# Reshaping a nanobody interface on an archaeal ArsR-family regulator

The target is an ArsR family transcriptional regulator from Archaea, possibly a single domain of the full protein. Proteins of this family typically bind DNA through a winged helix-turn-helix fold.

Target sequence: MDPLCVTKMLSDEYTVKILTATFKMPRSANYLSVKFNIPIAACYRRIRELEKMRLIHISEKILTPRGKRVSLYQSNLKSAHLTFENGKLKALLELSGHQDGEEVAIWNAIQN

The binder is a nanobody, a single antibody domain that reaches its target mainly through three loops, CDR1, CDR2 and CDR3.

Starting nanobody: EVQLVESGGGLVQAGGSLRLSCVASGITLSRYGVAWYRQPPGNERDWVATIDDDDTDYADSVKGRFTVSRDNAKNTLYLQMNSLEPEDTATYYCWDNLEDIWGQGTLVTVSS

Residues are numbered sequentially along each chain, not by an antibody scheme. The structures and binding effects described here are all computed predictions; none has been measured.

In the starting model, the nanobody sits over a target helix containing Asn30, Tyr31, Val34 and Lys35, and over nearby loops and a strand. From CDR2, Thr50 hydrogen-bonds to target Tyr31, Asp52 forms a salt bridge with target Arg27, and Asp57 forms one with target Lys35. From CDR3, Trp95 lies against Asn30, Tyr31 and Val34 of the target, while Asn97, Glu99 and Asp100 add further contacts. Binder framework residues Tyr37, Trp47 and Trp102 cover Val34 and Lys35. Each design below is compared with the parent sequence, meaning the best design so far.

## Thr50Ser/Ile101Arg

The first design changes CDR2 and CDR3 together. In the parent sequence, Thr50 hydrogen-bonds to target Tyr31 and rests against it, while Ile101 only grazes target Arg66. Serine keeps the hydroxyl but loses a methyl group; arginine brings a positive charge. The pair is predicted to be strongly deleterious, and the parent sequence stays. The model finds no reliable placement for this design, so new contacts cannot be read. Arginine near target Arg66 probably invites charge repulsion, but the two effects cannot be separated.

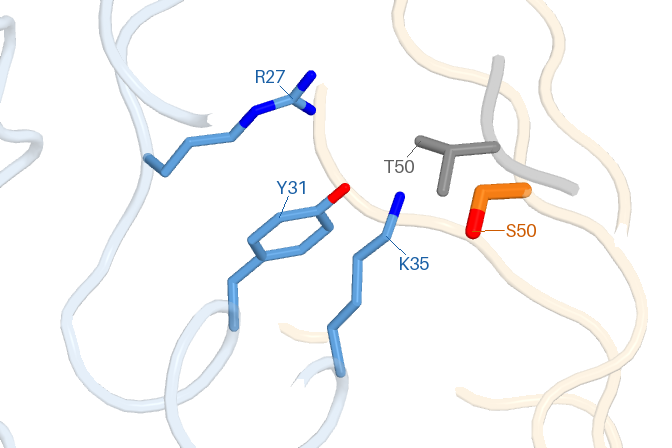
Close-up of Thr50Ser near target Arg27, Tyr31 and Lys35, with the old side chain in gray, the new one in orange and the target's residues in blue. Here and below, any dashes link polar atoms that lie close in one sampled model; some don't hold up in repeat predictions, and the text doesn't count them.

## Tyr32Phe/Glu99Ile

Tyr32 in CDR1 leans on target Met25, and Glu99 in CDR3 lies against target Thr64 and Arg66. Phenylalanine removes only a hydroxyl, whereas isoleucine replaces a negative charge with a greasy branch. The modelled interface deteriorates badly, and the parent sequence is kept. Without a dependable pose, the contacts offer no direct explanation. A plausible reason is the loss of an acidic group beside a basic target residue, though this design alone cannot assign the blame.

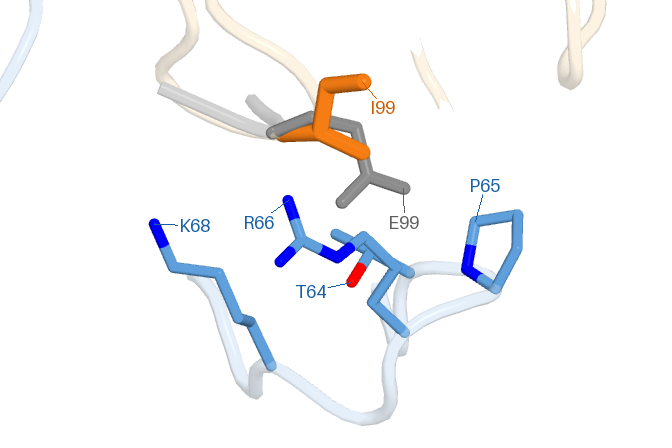
Close-up of Glu99Ile, laid onto the earlier design's pose, near target Thr64, Pro65, Arg66 and Lys68.

## Gly33Leu/Asn97Ile

Gly33 in CDR1 sits at the edge of target Arg27 and Tyr31. Asn97 in CDR3 does more, hydrogen-bonding to target Ser28 and resting on Tyr31. Both positions now receive bulky hydrophobic side chains. This double mutation is predicted to be strongly deleterious and is dropped. The predicted complex is too uncertain to show where the new residues go. Isoleucine cannot replace asparagine's side-chain hydrogen bond, which may be part of the cost; the added bulk at position 33 may be another.

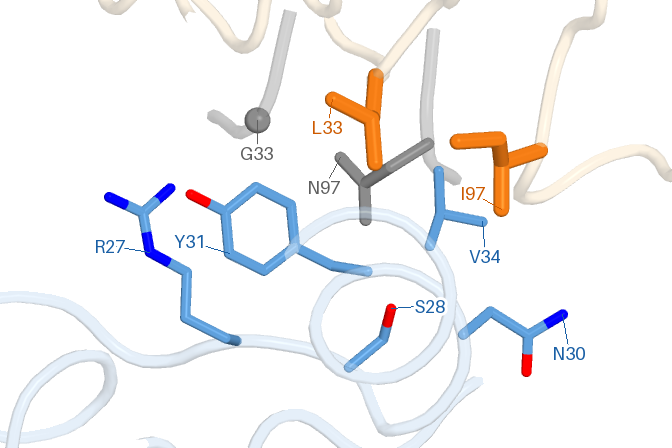
Close-up of Asn97Ile and Gly33Leu near target Arg27, Ser28, Asn30, Tyr31 and Val34.

## Asp52Asn/Asp55Gly

Both mutations remove a negative charge from CDR2. Asp52 touches target Met25 and forms a salt bridge with target Arg27; Asp55 makes only slight contact with Met25. Asparagine is close to aspartate in size but neutral. Against the parent sequence, the prediction is much worse, so neither change is carried forward. No trustworthy set of new contacts emerges. The likeliest reason is the lost charge pairing with Arg27, although Asp55Gly changes at the same time.

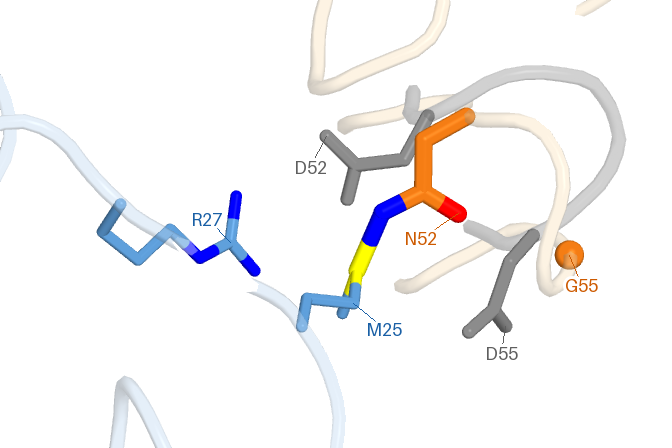
Close-up of Asp52Asn and Asp55Gly near target Met25 and Arg27.

## Thr50Leu/Trp95Ala

Thr50 returns, this time as leucine, which has no hydroxyl to bond with target Tyr31. Its partner mutation cuts Trp95, the broad aromatic residue lying against target Asn30, Tyr31 and Val34, down to alanine. The design is predicted to be strongly deleterious, leaving the parent sequence unchanged. The model does not commit to a binding pose. Losing a large aromatic surface could well contribute, but so could losing the threonine's polar contact.

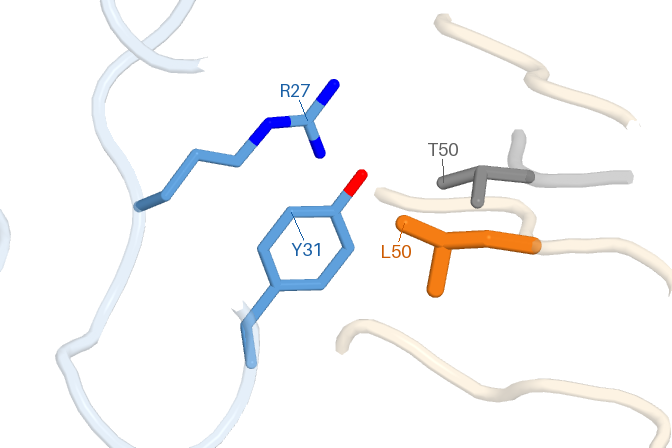
Close-up of Thr50Leu near target Arg27 and Tyr31.

## Leu98Gln/Asp100Ser

Leu98 in CDR3 lightly brushes a mostly hydrophobic patch of the target: Ile62, Thr64, Lys68, Val70 and Leu72. Nearby, Asp100 hydrogen-bonds to target Asn30. Glutamine makes the first position polar, and serine makes the second shorter and uncharged. The modelled interface deteriorates sharply, and both mutations are set aside. The resulting pose is too doubtful to interpret in detail. Glutamine probably suits the greasy patch less well than leucine, but the share owed to Asp100Ser is unknown.

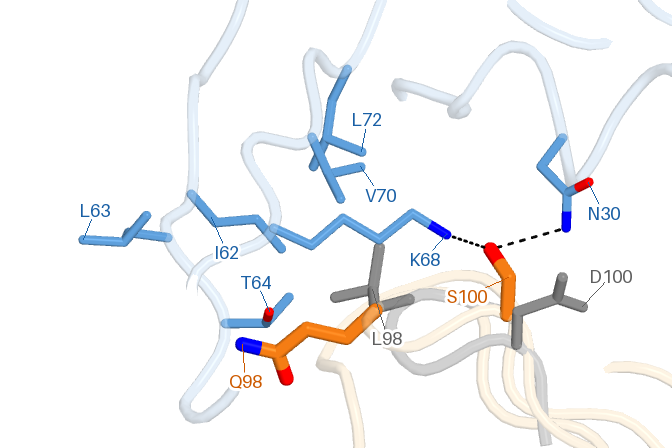
Close-up of Leu98Gln and Asp100Ser near target Asn30, Ile62, Leu63, Thr64, Lys68, Val70 and Leu72.

## Trp95Tyr/Ile101Lys

Here Trp95, still resting on target Asn30, Tyr31 and Val34, becomes tyrosine: smaller, but still aromatic, and with a hydroxyl. Ile101, at the fringe of target Arg66, becomes lysine. Together the mutations are predicted to be strongly beneficial, and this design becomes the parent sequence. Tyr95 now hydrogen-bonds to target Asn30 and keeps its contact with Val34. Lys101 still only skims Arg66. Elsewhere, the backbone of binder Arg45 gains a hydrogen bond to target Asn37, while Asp100 loses its bond to Asn30. Tyrosine's mix of aromatic and polar character may suit this spot, but the gain belongs to the pair.

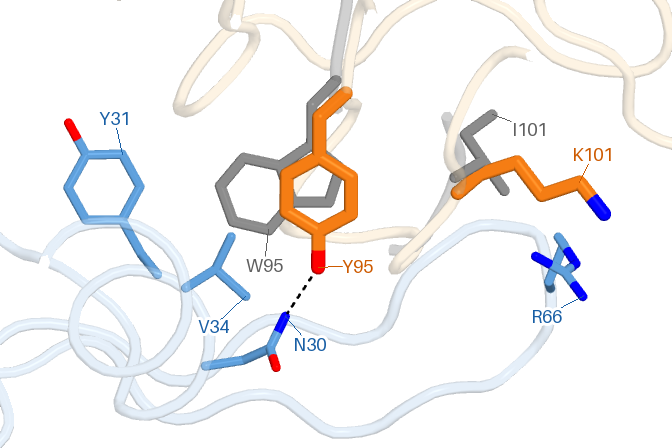
Close-up of Trp95Tyr and Ile101Lys near target Asn30, Tyr31, Val34 and Arg66.

## Tyr32Phe

This mutation now appears alone, removing the hydroxyl from the CDR1 tyrosine that rests on target Met25. It is predicted to be neutral, so the parent sequence stays as it is. Phe32 makes no lasting contact with the target in the model, yet the prediction hardly moves. The Met25 contact therefore seems to contribute little. The result also shifts suspicion for the earlier Tyr32Phe/Glu99Ile failure towards Glu99Ile, with the caution that the parent sequence has since changed.

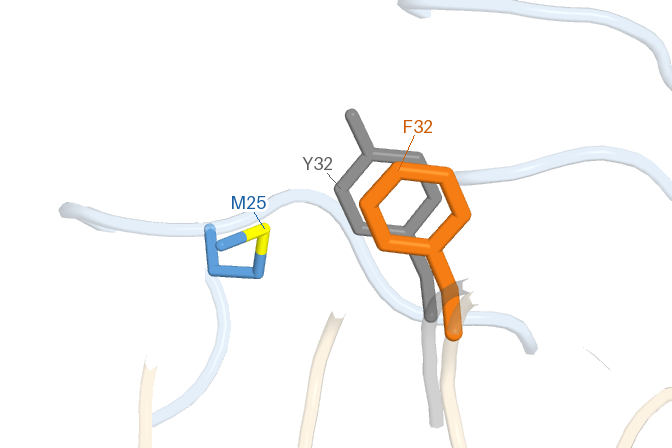
Close-up of Tyr32Phe near target Met25.

## Asn97Lys

Asn97 still hydrogen-bonds to target Ser28 and lies against Tyr31. Lysine is longer and positively charged. On its own, this mutation is predicted to be strongly deleterious, and asparagine remains. The model offers no convincing placement for the altered nanobody. A likely reason is that a long, positive side chain fits poorly at a site where the target already presents several basic residues.

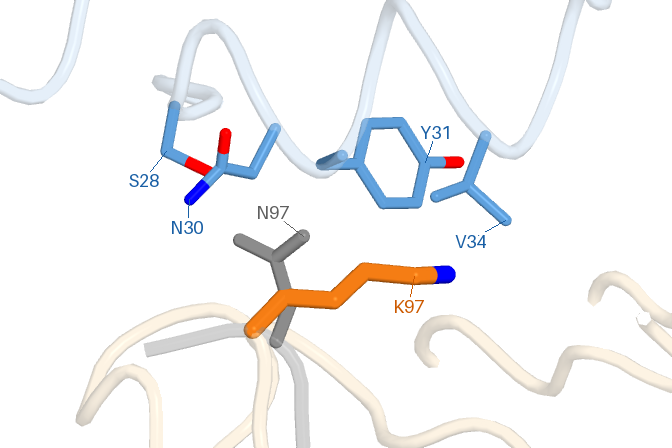
Close-up of Asn97Lys near target Ser28, Asn30, Tyr31 and Val34.

## Asp57Glu

Asp57 in CDR2 forms a salt bridge with target Lys35. Glutamate has the same negative charge on a side chain one carbon longer. The modelled interface improves plainly, and Asp57Glu joins the parent sequence. Glu57 now forms salt bridges with both Arg27 and Lys35 of the target. Since this is the only mutation, the predicted gain can be assigned to it, and the extra reach offers a simple explanation.

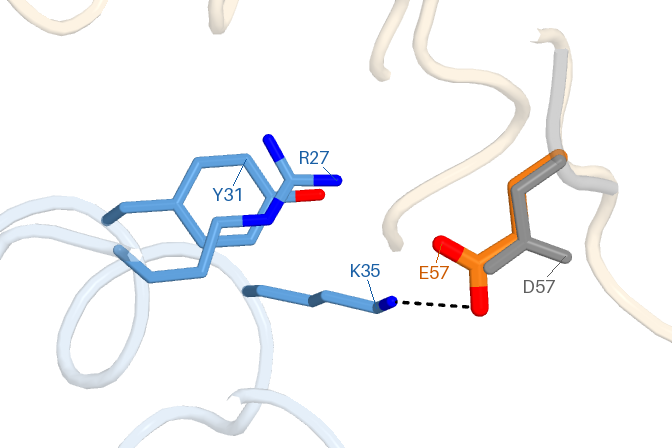
Close-up of Asp57Glu near target Arg27, Tyr31 and Lys35.

## Tyr95Leu/Asp100Tyr

Tyr95, recently introduced, hydrogen-bonds to target Asn30 and rests on Val34. Asp100 now has only marginal contact with target Asn30 and Lys68. Leucine removes the aromatic ring and hydroxyl at one position, while tyrosine adds a ring at the other. The combination is predicted to be strongly deleterious and is not kept. Its pose is unresolved. Leucine cannot make tyrosine's side-chain hydrogen bond, a probable loss, though the bulk added at position 100 may matter too.

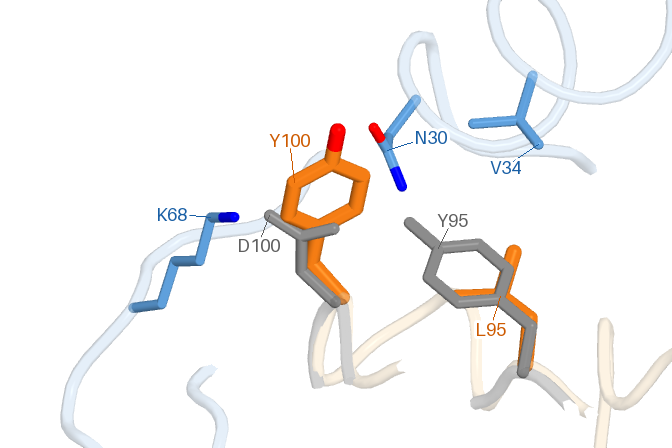
Close-up of Asp100Tyr and Tyr95Leu near target Asn30, Val34 and Lys68.

## Gly33Lys/Asp52Trp

Gly33 makes glancing contact with target Arg27 and Tyr31, and Asp52 holds its salt bridge with Arg27 while touching Met25. One mutation adds a positive charge; the other swaps a negative charge for a large aromatic ring. Compared with the parent sequence, the design is predicted to be far worse, and it goes no further. The contacts cannot be modelled with any assurance. Both changes make the charge balance less favorable around Arg27, a reasonable but unproven explanation.

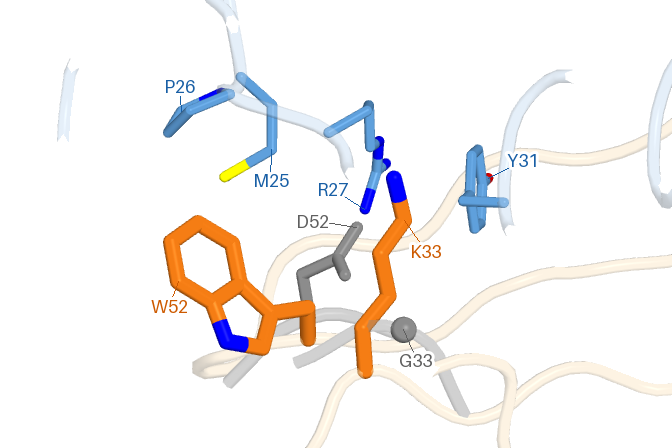
Close-up of Asp52Trp and Gly33Lys, laid onto the earlier design's pose, near target Met25, Pro26, Arg27 and Tyr31.

## Leu98Phe/Glu99Thr

In the current parent sequence, Leu98 rests on target Ile62. Glu99 forms a salt bridge with target Arg66, and its backbone hydrogen-bonds to Arg66 and Lys68. Phenylalanine enlarges the first side chain; threonine shortens the second and removes its charge. The modelled interface deteriorates severely, so both original residues stay. No clear docking arrangement survives. Threonine cannot form the salt bridge, which may explain part of the drop, while the effect of the larger ring remains unresolved.

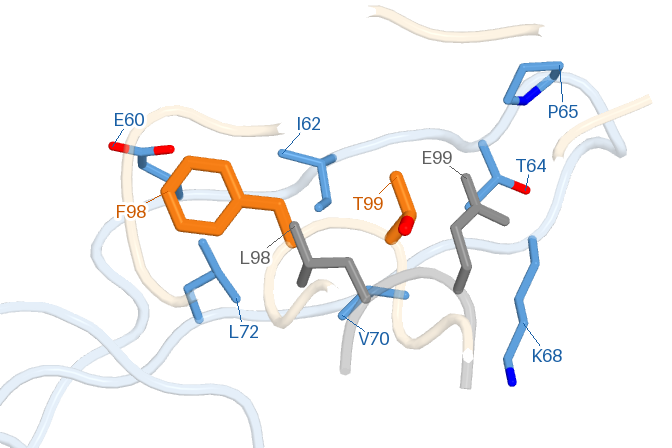
Close-up of Leu98Phe and Glu99Thr near target Glu60, Ile62, Thr64, Pro65, Lys68, Val70 and Leu72.

## Tyr32Phe/Gly33Arg

Tyr32 has only a faint contact with target Met25, and Gly33 is just within reach of Arg27 and Tyr31. Phenylalanine is paired here with a large, positively charged arginine. The design is predicted to be strongly deleterious, and the parent sequence holds. Again the model gives no usable pose. Because Tyr32Phe alone is predicted to be neutral in a closely related parent, Gly33Arg is the likelier problem, perhaps through its size or its charge near Arg27.

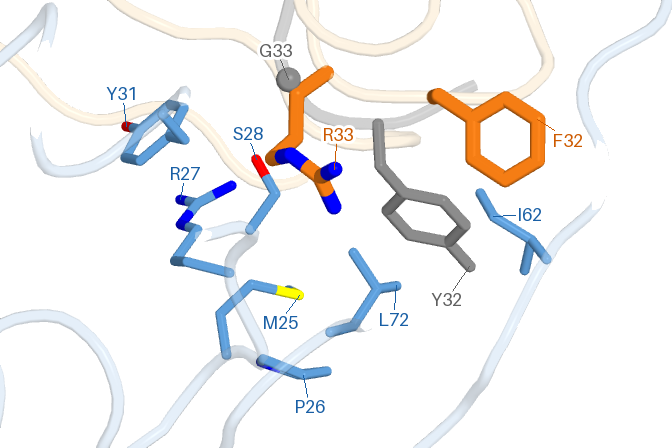
Close-up of Gly33Arg and Tyr32Phe, laid onto the earlier design's pose, near target Met25, Pro26, Arg27, Ser28, Tyr31, Ile62 and Leu72.

## Asp52Gly

Asp52, with its salt bridge to target Arg27 and its contact with Met25, is now tested alone. Glycine removes the whole side chain. This single mutation is predicted to be strongly deleterious and is rejected. Gly52 keeps no stable contact with the target. Tyr32 gains a backbone hydrogen bond to Arg27, a hydrogen bond to Glu60 and contact with Leu72, but Glu99 loses its salt bridge with Arg66. These new contacts evidently do not compensate in the prediction, probably because the acidic partner for Arg27 is gone.

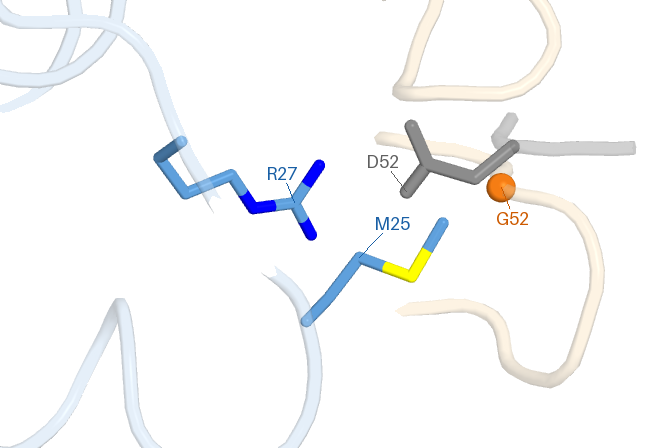
Close-up of Asp52Gly near target Met25 and Arg27.

## Tyr32Ile/Asn97Asp

Tyr32 barely meets target Met25, while Asn97 hydrogen-bonds to Ser28 and lies on Tyr31. Isoleucine is smaller and fully hydrophobic; aspartate is about the size of asparagine but negatively charged. The pair is predicted to be beneficial, and both mutations enter the parent sequence. Ile32 makes light contact with target Ile62 and Leu72. Asp97 hydrogen-bonds to Ser28, Asn30 and the backbone of Tyr31, still resting on Tyr31, and Leu98 now reaches Val70. The additional polar contacts at position 97 are a likely source of the gain, but no design separates the two mutations.

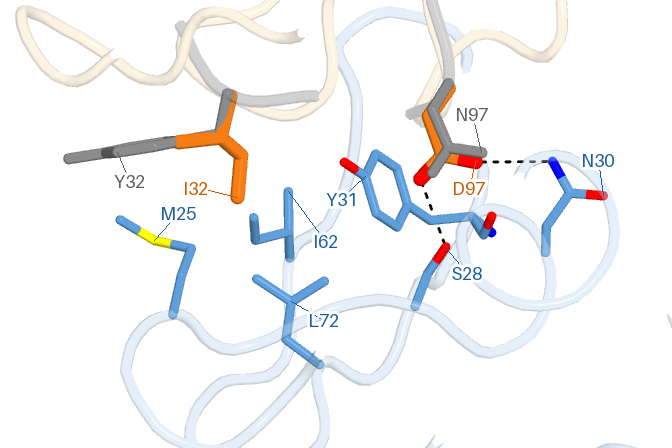
Close-up of Asn97Asp and Tyr32Ile near target Met25, Ser28, Asn30, Tyr31, Ile62 and Leu72.

## The final design

This last parent sequence is the best design overall, and is predicted to be far better than the starting nanobody. It carries Tyr32Ile, Asp57Glu, Trp95Tyr, Asn97Asp and Ile101Lys.

Final nanobody: EVQLVESGGGLVQAGGSLRLSCVASGITLSRIGVAWYRQPPGNERDWVATIDDDDTEYADSVKGRFTVSRDNAKNTLYLQMNSLEPEDTATYYCYDDLEDKWGQGTLVTVSS

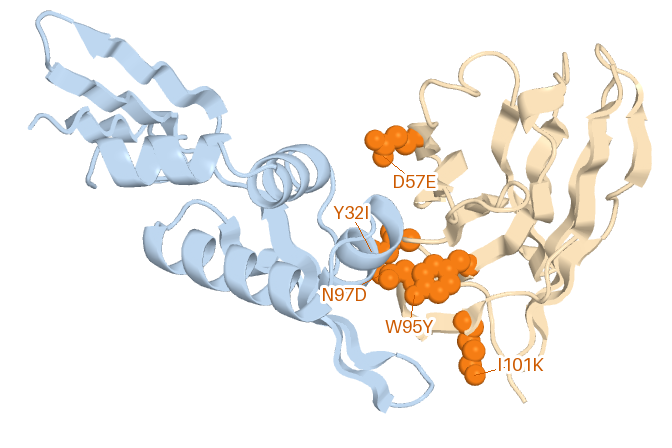
The whole final complex, with the target in pale blue, the binder in pale orange and the side chains that differ from the start as orange spheres.

## What this target wants from a binder

The predictions favor acidic side chains facing the target's basic residues. At position 52, aspartate pairs with Arg27, and every replacement tried is predicted to be strongly deleterious, including glycine alone. At position 57, glutamate is preferred to aspartate and engages both Arg27 and Lys35. Glutamate at position 99 pairs with Arg66; isoleucine and threonine both appear in failed designs, though never alone.

Position 97 favors a compact polar residue. Lysine fails alone and isoleucine fails in a pair, while aspartate belongs to an improved pair. Position 95 seems to want an aromatic residue that can also hydrogen-bond: tyrosine appears in a strongly improved pair, alanine and leucine in failed ones. Thr50, Leu98 and Asp100 are best left alone for now, since their replacements appear only in failed pairs.

Position 32 is forgiving, as phenylalanine is neutral and isoleucine is accepted within an improved pair. Gly33 is a poor place for bulk: leucine, lysine and arginine all occur in failed designs, with arginine the most suspect. Position 101 remains unsettled, because arginine sits in a failed pair and lysine in an improved one, even though Lys101 places like charge close to Arg66.

Overall, the predictions advise against adding positive charge near Arg27 or at position 97, and against trading the acidic contacts for neutral or greasy side chains.